The site on this bacterial HicA family toxin posed a problem of mixed chemistry. Its helices and loops set acidic side chains beside basic and aliphatic ones, so a binder had to cover nonpolar surface while compensating any charged groups it shielded from water. The starting binder was a nanobody of 125 residues, numbered here sequentially rather than by an antibody scheme. All structures and binding outcomes described here were computed, not measured.

Target sequence: MAKLPVISGAEAVKTFERAGWRRDRQRGSHVVMLKKGEMASLSVPQHRELAPGTLRSLIRAARMTVDEFADLL

Starting nanobody: EVQLVESGGGLVEAGGSLRLSCVASGLTISSYVMAWFRQVPGQEREFVSHISHNGAYTYYADSVKGRFTISRDNAKNAMYLQMNELKPDDTAVYYCAARRSGVKGLESPSSYAFWGQGTQVTVSS

Backbone model:
């Protein structure tokens, strides 16, 4: 069972890019990301440290497990 | 008692292909992120490619994207690198490496806990 990592918004964006997500635009403090074949977008806050609930929600929206996400750090 | 053993290196003409293998013992690779690095004498180890523990995600350095394909066979405890359209700039010692999930620095050699001894790839013009 992989632990949820403690990371910044910028680190999360980089990790999602490794999973095939692309930056689409920035809305204020959030980076919006899209991926071909995925209906949902990701809105990643650019905090120095993401709240655990926020990160879990992003990983779920990306249709990843925590283990898969943690592999890409 | 962990060993990663690379094989499949050699001399090949530019434009040719090679397939590298990495077989692990003392470690079950299905629990690890696996990667290939390469090193030219006098330079730091360079990230080539990685593959997630279940094979679902792969990632490549820009210099090899489209030419190299990483894969794994967890049942055989093995990882592979198919290297096509080889160039003289691909000449290096290639290393198999393993990293635990959750460790930051996917492209950094320092994030990898286990290393093979390397296999030489030489691409002649």
């Amino acid at each position: 069972m992989a632990k949820l990592p403690v990371i910044s918004g910028a680190e999360a964006v980089k990790t999602f890019e490794r999973a095939g997500w692309r930056r689409d635009r920035q809305r204020g403090s959030h980076v919006v990301m899209l991926k071909k074949g995925e209906m949902a977008s990701l809105s990643v806050p650019q905090h120095r440290e993401l709240a655990p609930g926020t990160l879990r929600s992003l990983i779920r929206a990306a249709r990843m497990t925590v283990d898969e996400f943690a592999d890409l750090l | 008692e962990v060993q990663l053993v690379e094989s499949g290196g050699g001399l090949v003409e530019a434009g040719g292909s090679l397939r590298l293998s990495c077989v692990a013992s003392g470690l079950t690779i299905s629990s690890y992120v696996m990667a290939w690095f390469r090193q030219v004498p006098g330079q730091e180890r360079e990230f080539v490619s990685h593959i997630s523990h279940n094979g679902a995600y792969t990632y490549y350095a820009d210099s090899v994207k489209g030419r190299f394909t990483i894969s794994r066979d967890n049942a055989k405890n093995a990882m592979y690198l198919q290297m096509n359209e080889l160039k003289p700039d691909d000449t290096a010692v290639y290393y198999c490496a393993a990293r635990r999930s959750g460790v930051k620095g996917l492209e950094s050699p320092s994030s990898y806990a286990f290393w093979g001894q390397g296999t030489q790839v030489t691409v002649s013009s």

Each variant was compared with the parent sequence, meaning the best design up to that point. All mutations were in the binder.

## Tyr57 to isoleucine

In silico, the affinity of p.Tyr57Ile declined relative to the parent sequence, which was retained. This CDR2 tyrosine had rested against the target's Ala19, Met64, Glu68 and Leu72. Isoleucine reached only Glu68 and Leu72, and binder Asn54 lost its hydrogen bond to Glu68. The smaller, branched side chain probably could not span the patch that the ring had covered.

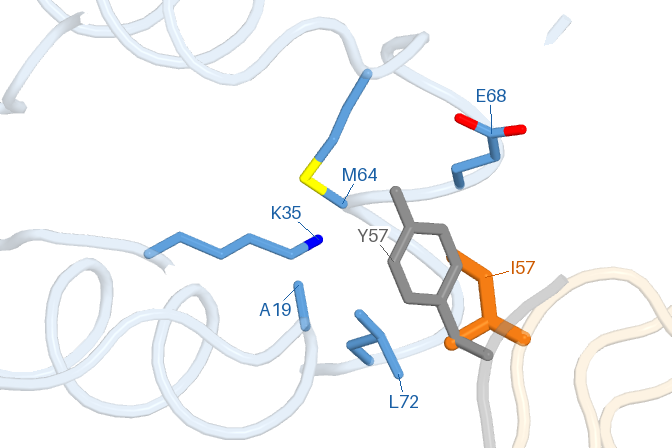
The p.Tyr57Ile site, with the old side chain in gray, the new one in orange, and target Ala19, Lys35, Met64, Glu68 and Leu72 in blue. Only one of the repeated predictions is pictured each time, with dashes for its possible hydrogen bonds; the discussion ignores those that don't recur across predictions.

## Val33 to glycine

As modelled, p.Val33Gly made the binder stickier toward the target, and this variant became the parent sequence. Valine in CDR1 had pressed against target Asp71, which glycine only grazed. Binder His50 now met Asp71, binder His53 reached target Glu68, and binder Arg99 gained a hydrogen bond to the backbone of target Leu73, although binder Ser101 lost its hydrogen bonds to Asp71. Removing the side chain may have let neighbouring residues settle more closely around the aspartate.

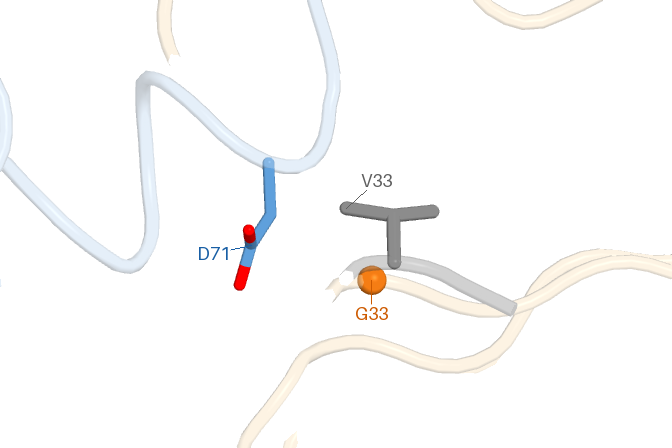
The p.Val33Gly mutation beside target Asp71.

## Gly105 to proline

With p.Gly105Pro, binding was expected to weaken greatly, so glycine stayed. The backbone of this CDR3 residue had hydrogen-bonded to that of target Leu73, whereas proline merely brushed Leu73 and target Arg18. Proline lacks an amide hydrogen and restricts backbone geometry, and either property could explain the loss. New contacts elsewhere, including a salt bridge from binder Glu107 to Arg18, did not compensate.

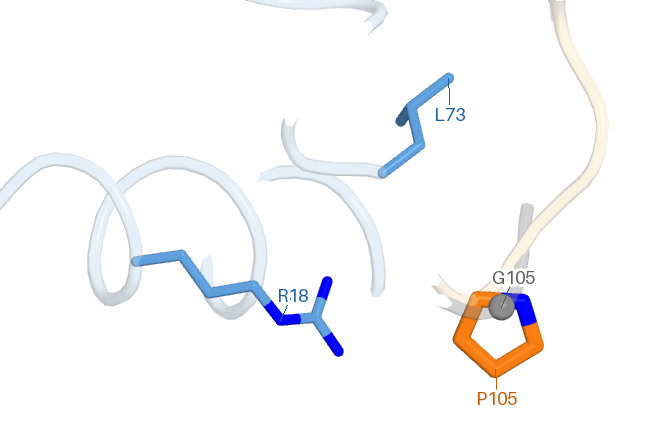
The p.Gly105Pro mutation with target Arg18 and Leu73.

## Arg99 to phenylalanine

Prediction placed p.Arg99Phe far below the parent sequence, and it was dropped. Arginine in CDR3 had hydrogen-bonded to the target backbone at Asp71 and Leu73, which a phenyl ring cannot do. The variant could not be positioned reliably on the target, so this explanation rested on the old contacts alone.

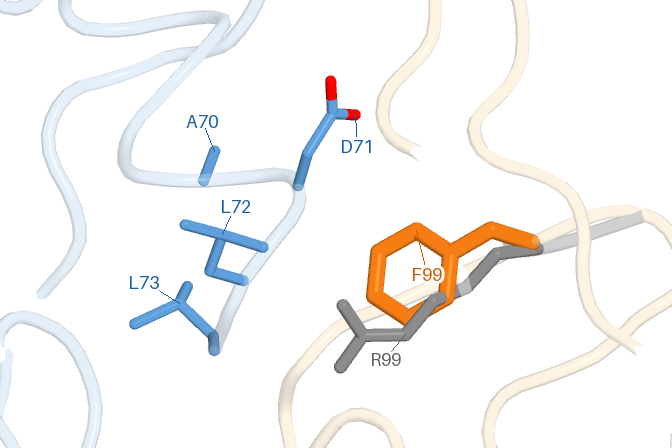
The p.Arg99Phe variant laid onto the earlier design's pose, with target Ala70, Asp71, Leu72 and Leu73.

## Ser101 to isoleucine

Carrying p.Ser101Ile, the nanobody was predicted to be a stronger binder, and it became the parent sequence. This CDR3 serine had been left with only a glancing contact to target Ala2, while isoleucine lay against target Ala70 and Asp71. The added packing apparently outweighed the loss of binder Arg99's hydrogen bond to target Leu73 and of binder Lys104's packing against target Glu11, where the salt bridge survived.

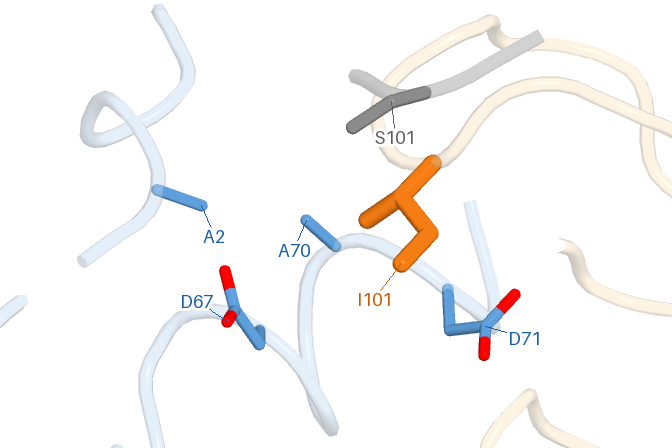
The p.Ser101Ile mutation among target Ala2, Asp67, Ala70 and Asp71.

## Arg99 to histidine

Within CDR3, p.Arg99His strongly disfavored modelled binding and was not kept. Histidine touched target Asp71 but did not reproduce arginine's hydrogen bond to its backbone, and binder His50 lost contact with the same residue. Together with the phenylalanine result, this suggested that the position needed both reach and hydrogen-bond donors.

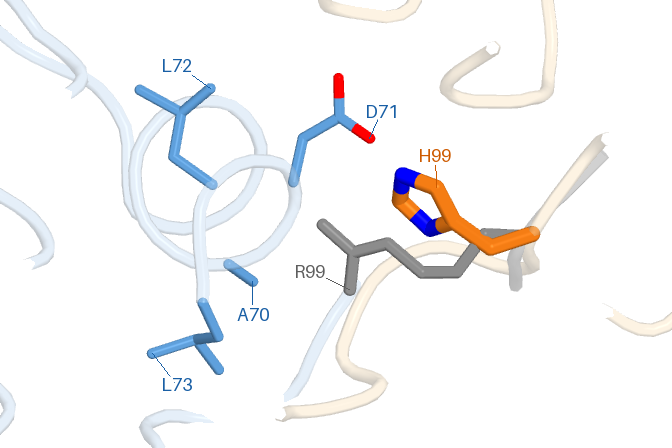
The p.Arg99His mutation with target residues Ala70 through Leu73.

## Ile101 to glycine

The computed affinity of p.Ile101Gly fell far below that of the parent sequence, and isoleucine remained. Glycine had no side chain to replace the packing against target Ala70 and Asp71, and it may also have loosened CDR3. No dependable binding arrangement emerged against which to check either idea.

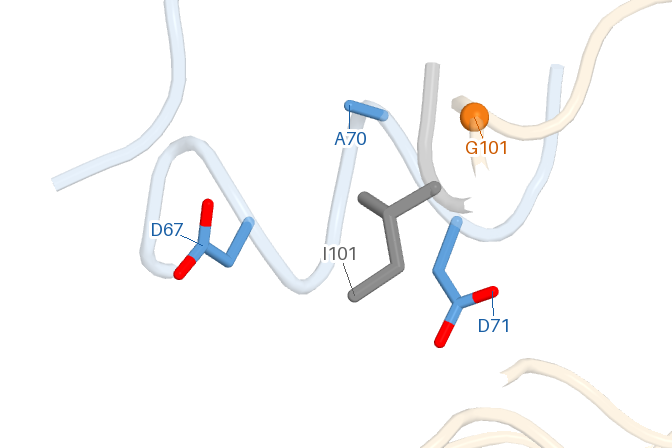
The p.Ile101Gly variant superimposed on the earlier design's pose, with target Asp67, Ala70 and Asp71.

## Ile101 to leucine

In the model, p.Ile101Leu left the binder about as sticky as before, and the parent sequence stood. Leucine kept the contact with target Asp71 and exchanged target Ala70 for Asp67. Other contacts appeared, including a hydrogen bond from the backbone of binder Gly33 to Asp71, without net benefit. Aliphatic bulk seemed to matter more here than the position of the branch.

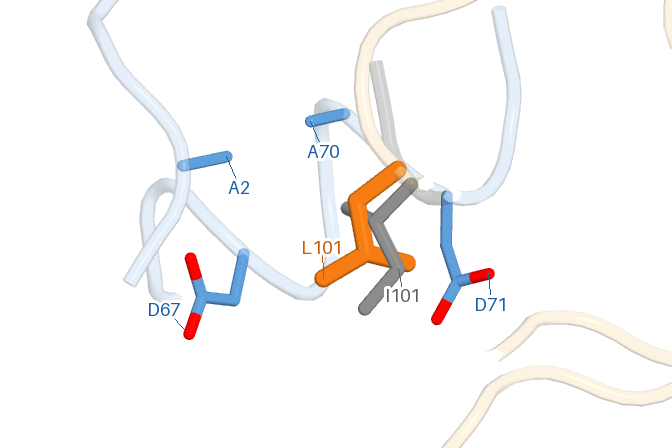
The p.Ile101Leu mutation near target Ala2, Asp67, Ala70 and Asp71.

## Gly33 to aspartate

When p.Gly33Asp was applied, predicted binding weakened sharply, and glycine was retained. Where CDR1 had only skimmed target Asp71, it now pushed a second carboxylate against it. Binder His50 traded its packing on Asp71 for a hydrogen bond to that residue's backbone, and binder His53 lost its packing on target Asp67 and Glu68. Charge repulsion probably compounded the crowding inferred for valine.

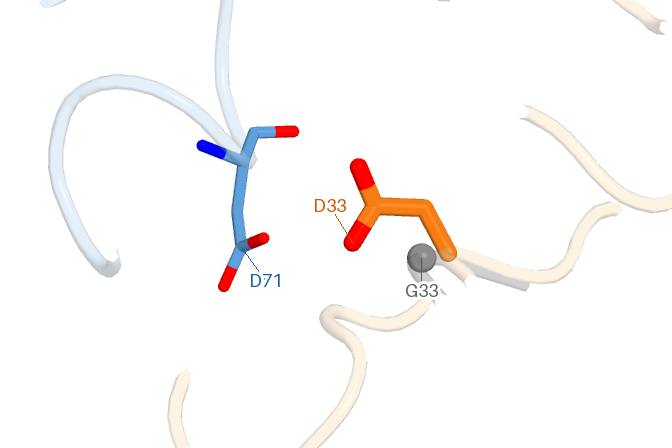
The p.Gly33Asp mutation next to target Asp71.

## Lys104 to asparagine

The calculations ranked p.Lys104Asn far beneath the parent sequence, and it was discarded. Lysine in CDR3 had formed a salt bridge with target Glu11, whereas the shorter, neutral asparagine rested on target Leu73. Losing the ion pair was the likely cost, and a new salt bridge between binder Arg99 and target Asp71 did not repay it.

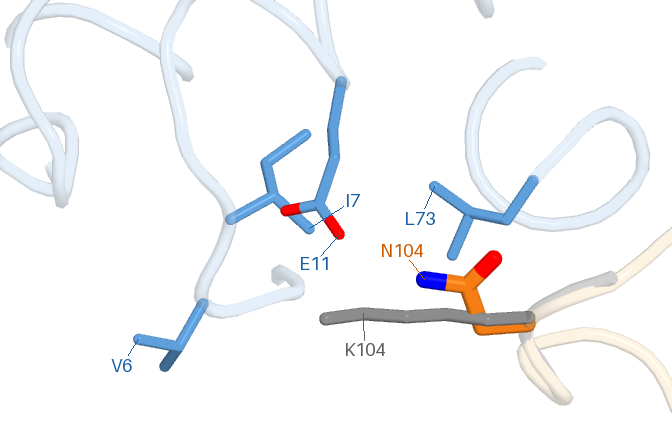
The p.Lys104Asn mutation with target Val6, Ile7, Glu11 and Leu73.

## Lys104 to arginine

Bearing p.Lys104Arg, the nanobody was predicted to be a weaker binder, so lysine stayed. Arginine preserved the salt bridge to target Glu11, hydrogen-bonded to the backbone of target Val6 and touched target Leu73. Keeping the charge may have made it less damaging than asparagine, but the contacts did not explain why it trailed lysine.

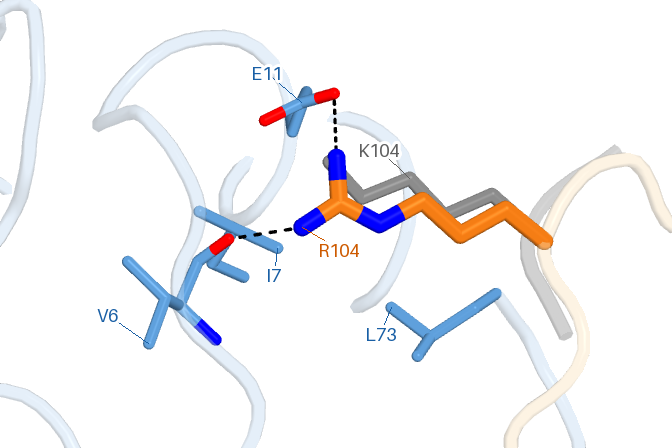
The p.Lys104Arg mutation alongside target Val6, Ile7, Glu11 and Leu73.

## Gly33 to glutamine

In CDR1, p.Gly33Gln heavily disfavored computed binding and was set aside. Glutamine leaned on target Asp71, which glycine had scarcely met. Binder Ile101 lost its packing against target Ala70 and Asp71, and binder His53 no longer met target Glu68. Because glutamine is neutral, size offered the simplest common reason why valine, aspartate and glutamine all fared worse than glycine.

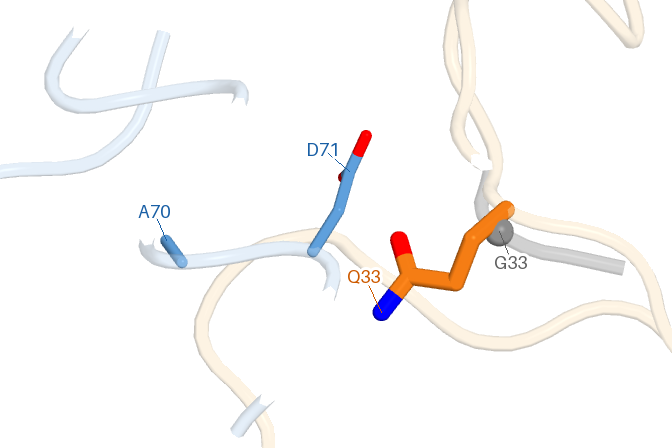
The p.Gly33Gln mutation with target Ala70 and Asp71.

## Ala113 to aspartate

The predicted affinity of p.Ala113Asp dropped relative to the parent sequence, which was kept. Neither residue at this CDR3 position made lasting contact with the target, and binder Arg99 gained a salt bridge to target Asp71. These contacts left the decline unexplained.

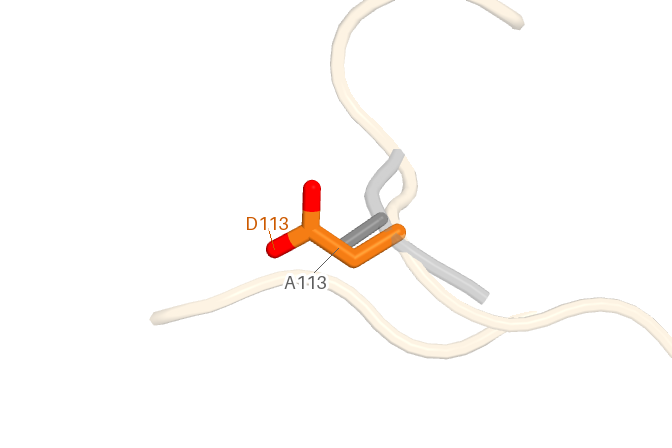
The p.Ala113Asp mutation, with no target residue near enough to be drawn.

## Tyr59 to valine

By prediction, p.Tyr59Val made the binder neither appreciably more nor less sticky, and tyrosine remained. Both side chains lay against target Arg18, and the variant also showed a salt bridge between binder Arg99 and target Asp71. This CDR2 contact apparently did not require an aromatic ring.

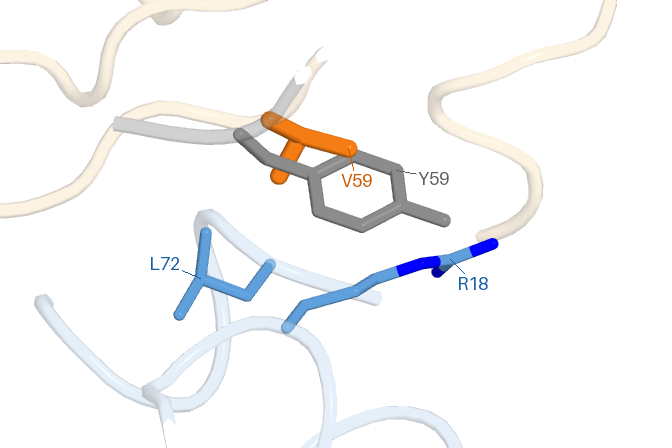
The p.Tyr59Val mutation beside target Arg18 and Leu72.

## His50 to arginine

With p.His50Arg in place, the hold on the target was expected to weaken greatly, and the mutation was not adopted. Histidine in CDR2 had sat against target Asp71, while the arginine variant yielded no trustworthy placement. A positive charge near aspartate is attractive in principle, but the longer side chain may have lacked room.

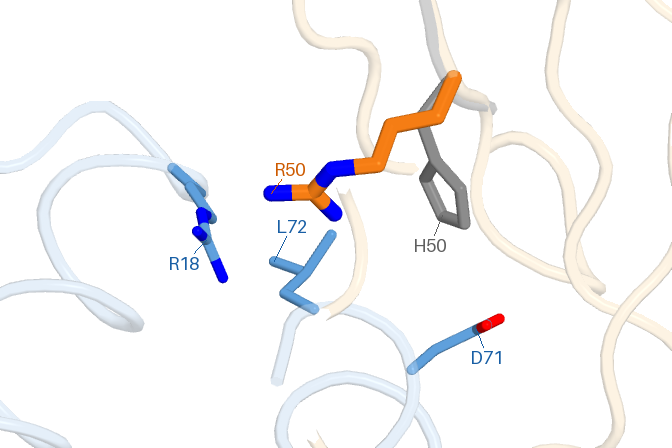
The p.His50Arg variant overlaid on the earlier design's pose, with target Arg18, Asp71 and Leu72.

## Glu107 to leucine

Modelling put p.Glu107Leu far behind the parent sequence, and glutamate was retained. This CDR3 residue had formed a salt bridge with target Arg18, whereas leucine found no stable partner. Binder His50 and His53 also lost their packing against target Asp71 and Glu68, respectively. The ion pair may therefore have helped seat the wider interface.

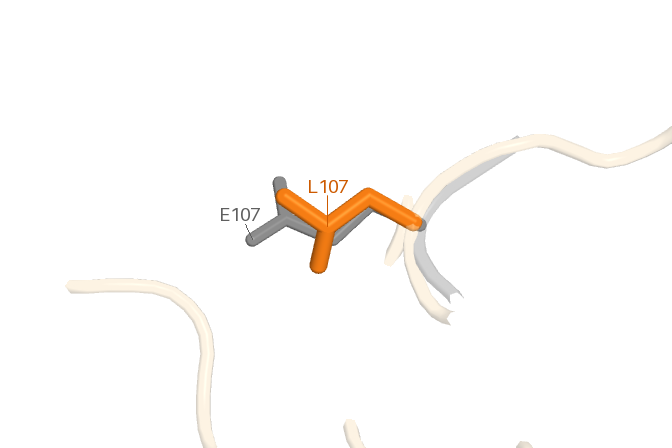
The p.Glu107Leu site with the old binder laid onto the new pose and no target residue close enough to be drawn.

## The design and its site

The best design was p.Val33Gly/p.Ser101Ile. It was predicted to bind far better than the starting nanobody, and its interface was modelled with confidence.

Final sequence: EVQLVESGGGLVEAGGSLRLSCVASGLTISSYGMAWFRQVPGQEREFVSHISHNGAYTYYADSVKGRFTISRDNAKNAMYLQMNELKPDDTAVYYCAARRIGVKGLESPSSYAFWGQGTQVTVSS

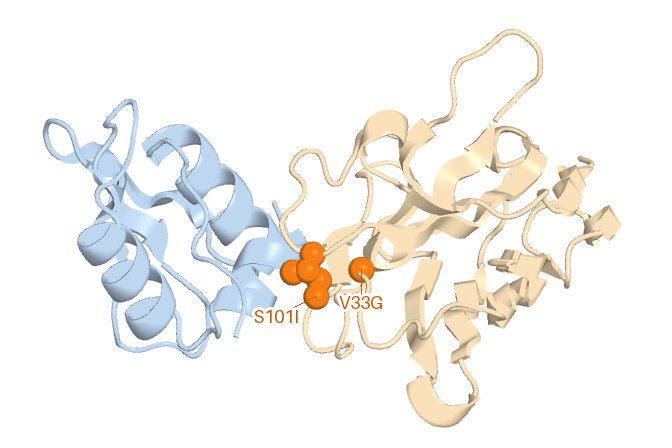
The whole final complex, with the target in pale blue, the binder in pale orange and the p.Val33Gly/p.Ser101Ile changes as orange spheres.

The predictions favored a close, uncrowded fit around target Asp71. The binder surrounded it with His50, Ser52 and His53, used the long donor side chain of Arg99 to reach its backbone, and did best with glycine at position 33 and isoleucine or leucine at 101. Nearby, the broad ring of binder Tyr57 covered the target's Ala19, Met64, Glu68 and Leu72, while binder position 59 accepted either tyrosine or valine.

They also favored complementary charges in CDR3, pairing binder Lys104 with target Glu11 and binder Glu107 with target Arg18. Between these, binder Gly105 bonded backbone to backbone with target Leu73. Binder Gly102 and Leu106 made similar backbone bonds, though neither was varied.

On the same predicted evidence, the binder changes to avoid were bulk or negative charge at 33, arginine at 50, a smaller aliphatic residue at 57, rings at 99, glycine at 101, proline at 105, aspartate at 113 and neutral replacements at 104 or 107. Even arginine was an imperfect substitute for Lys104, a reminder that additional contacts did not always mean stronger predicted binding.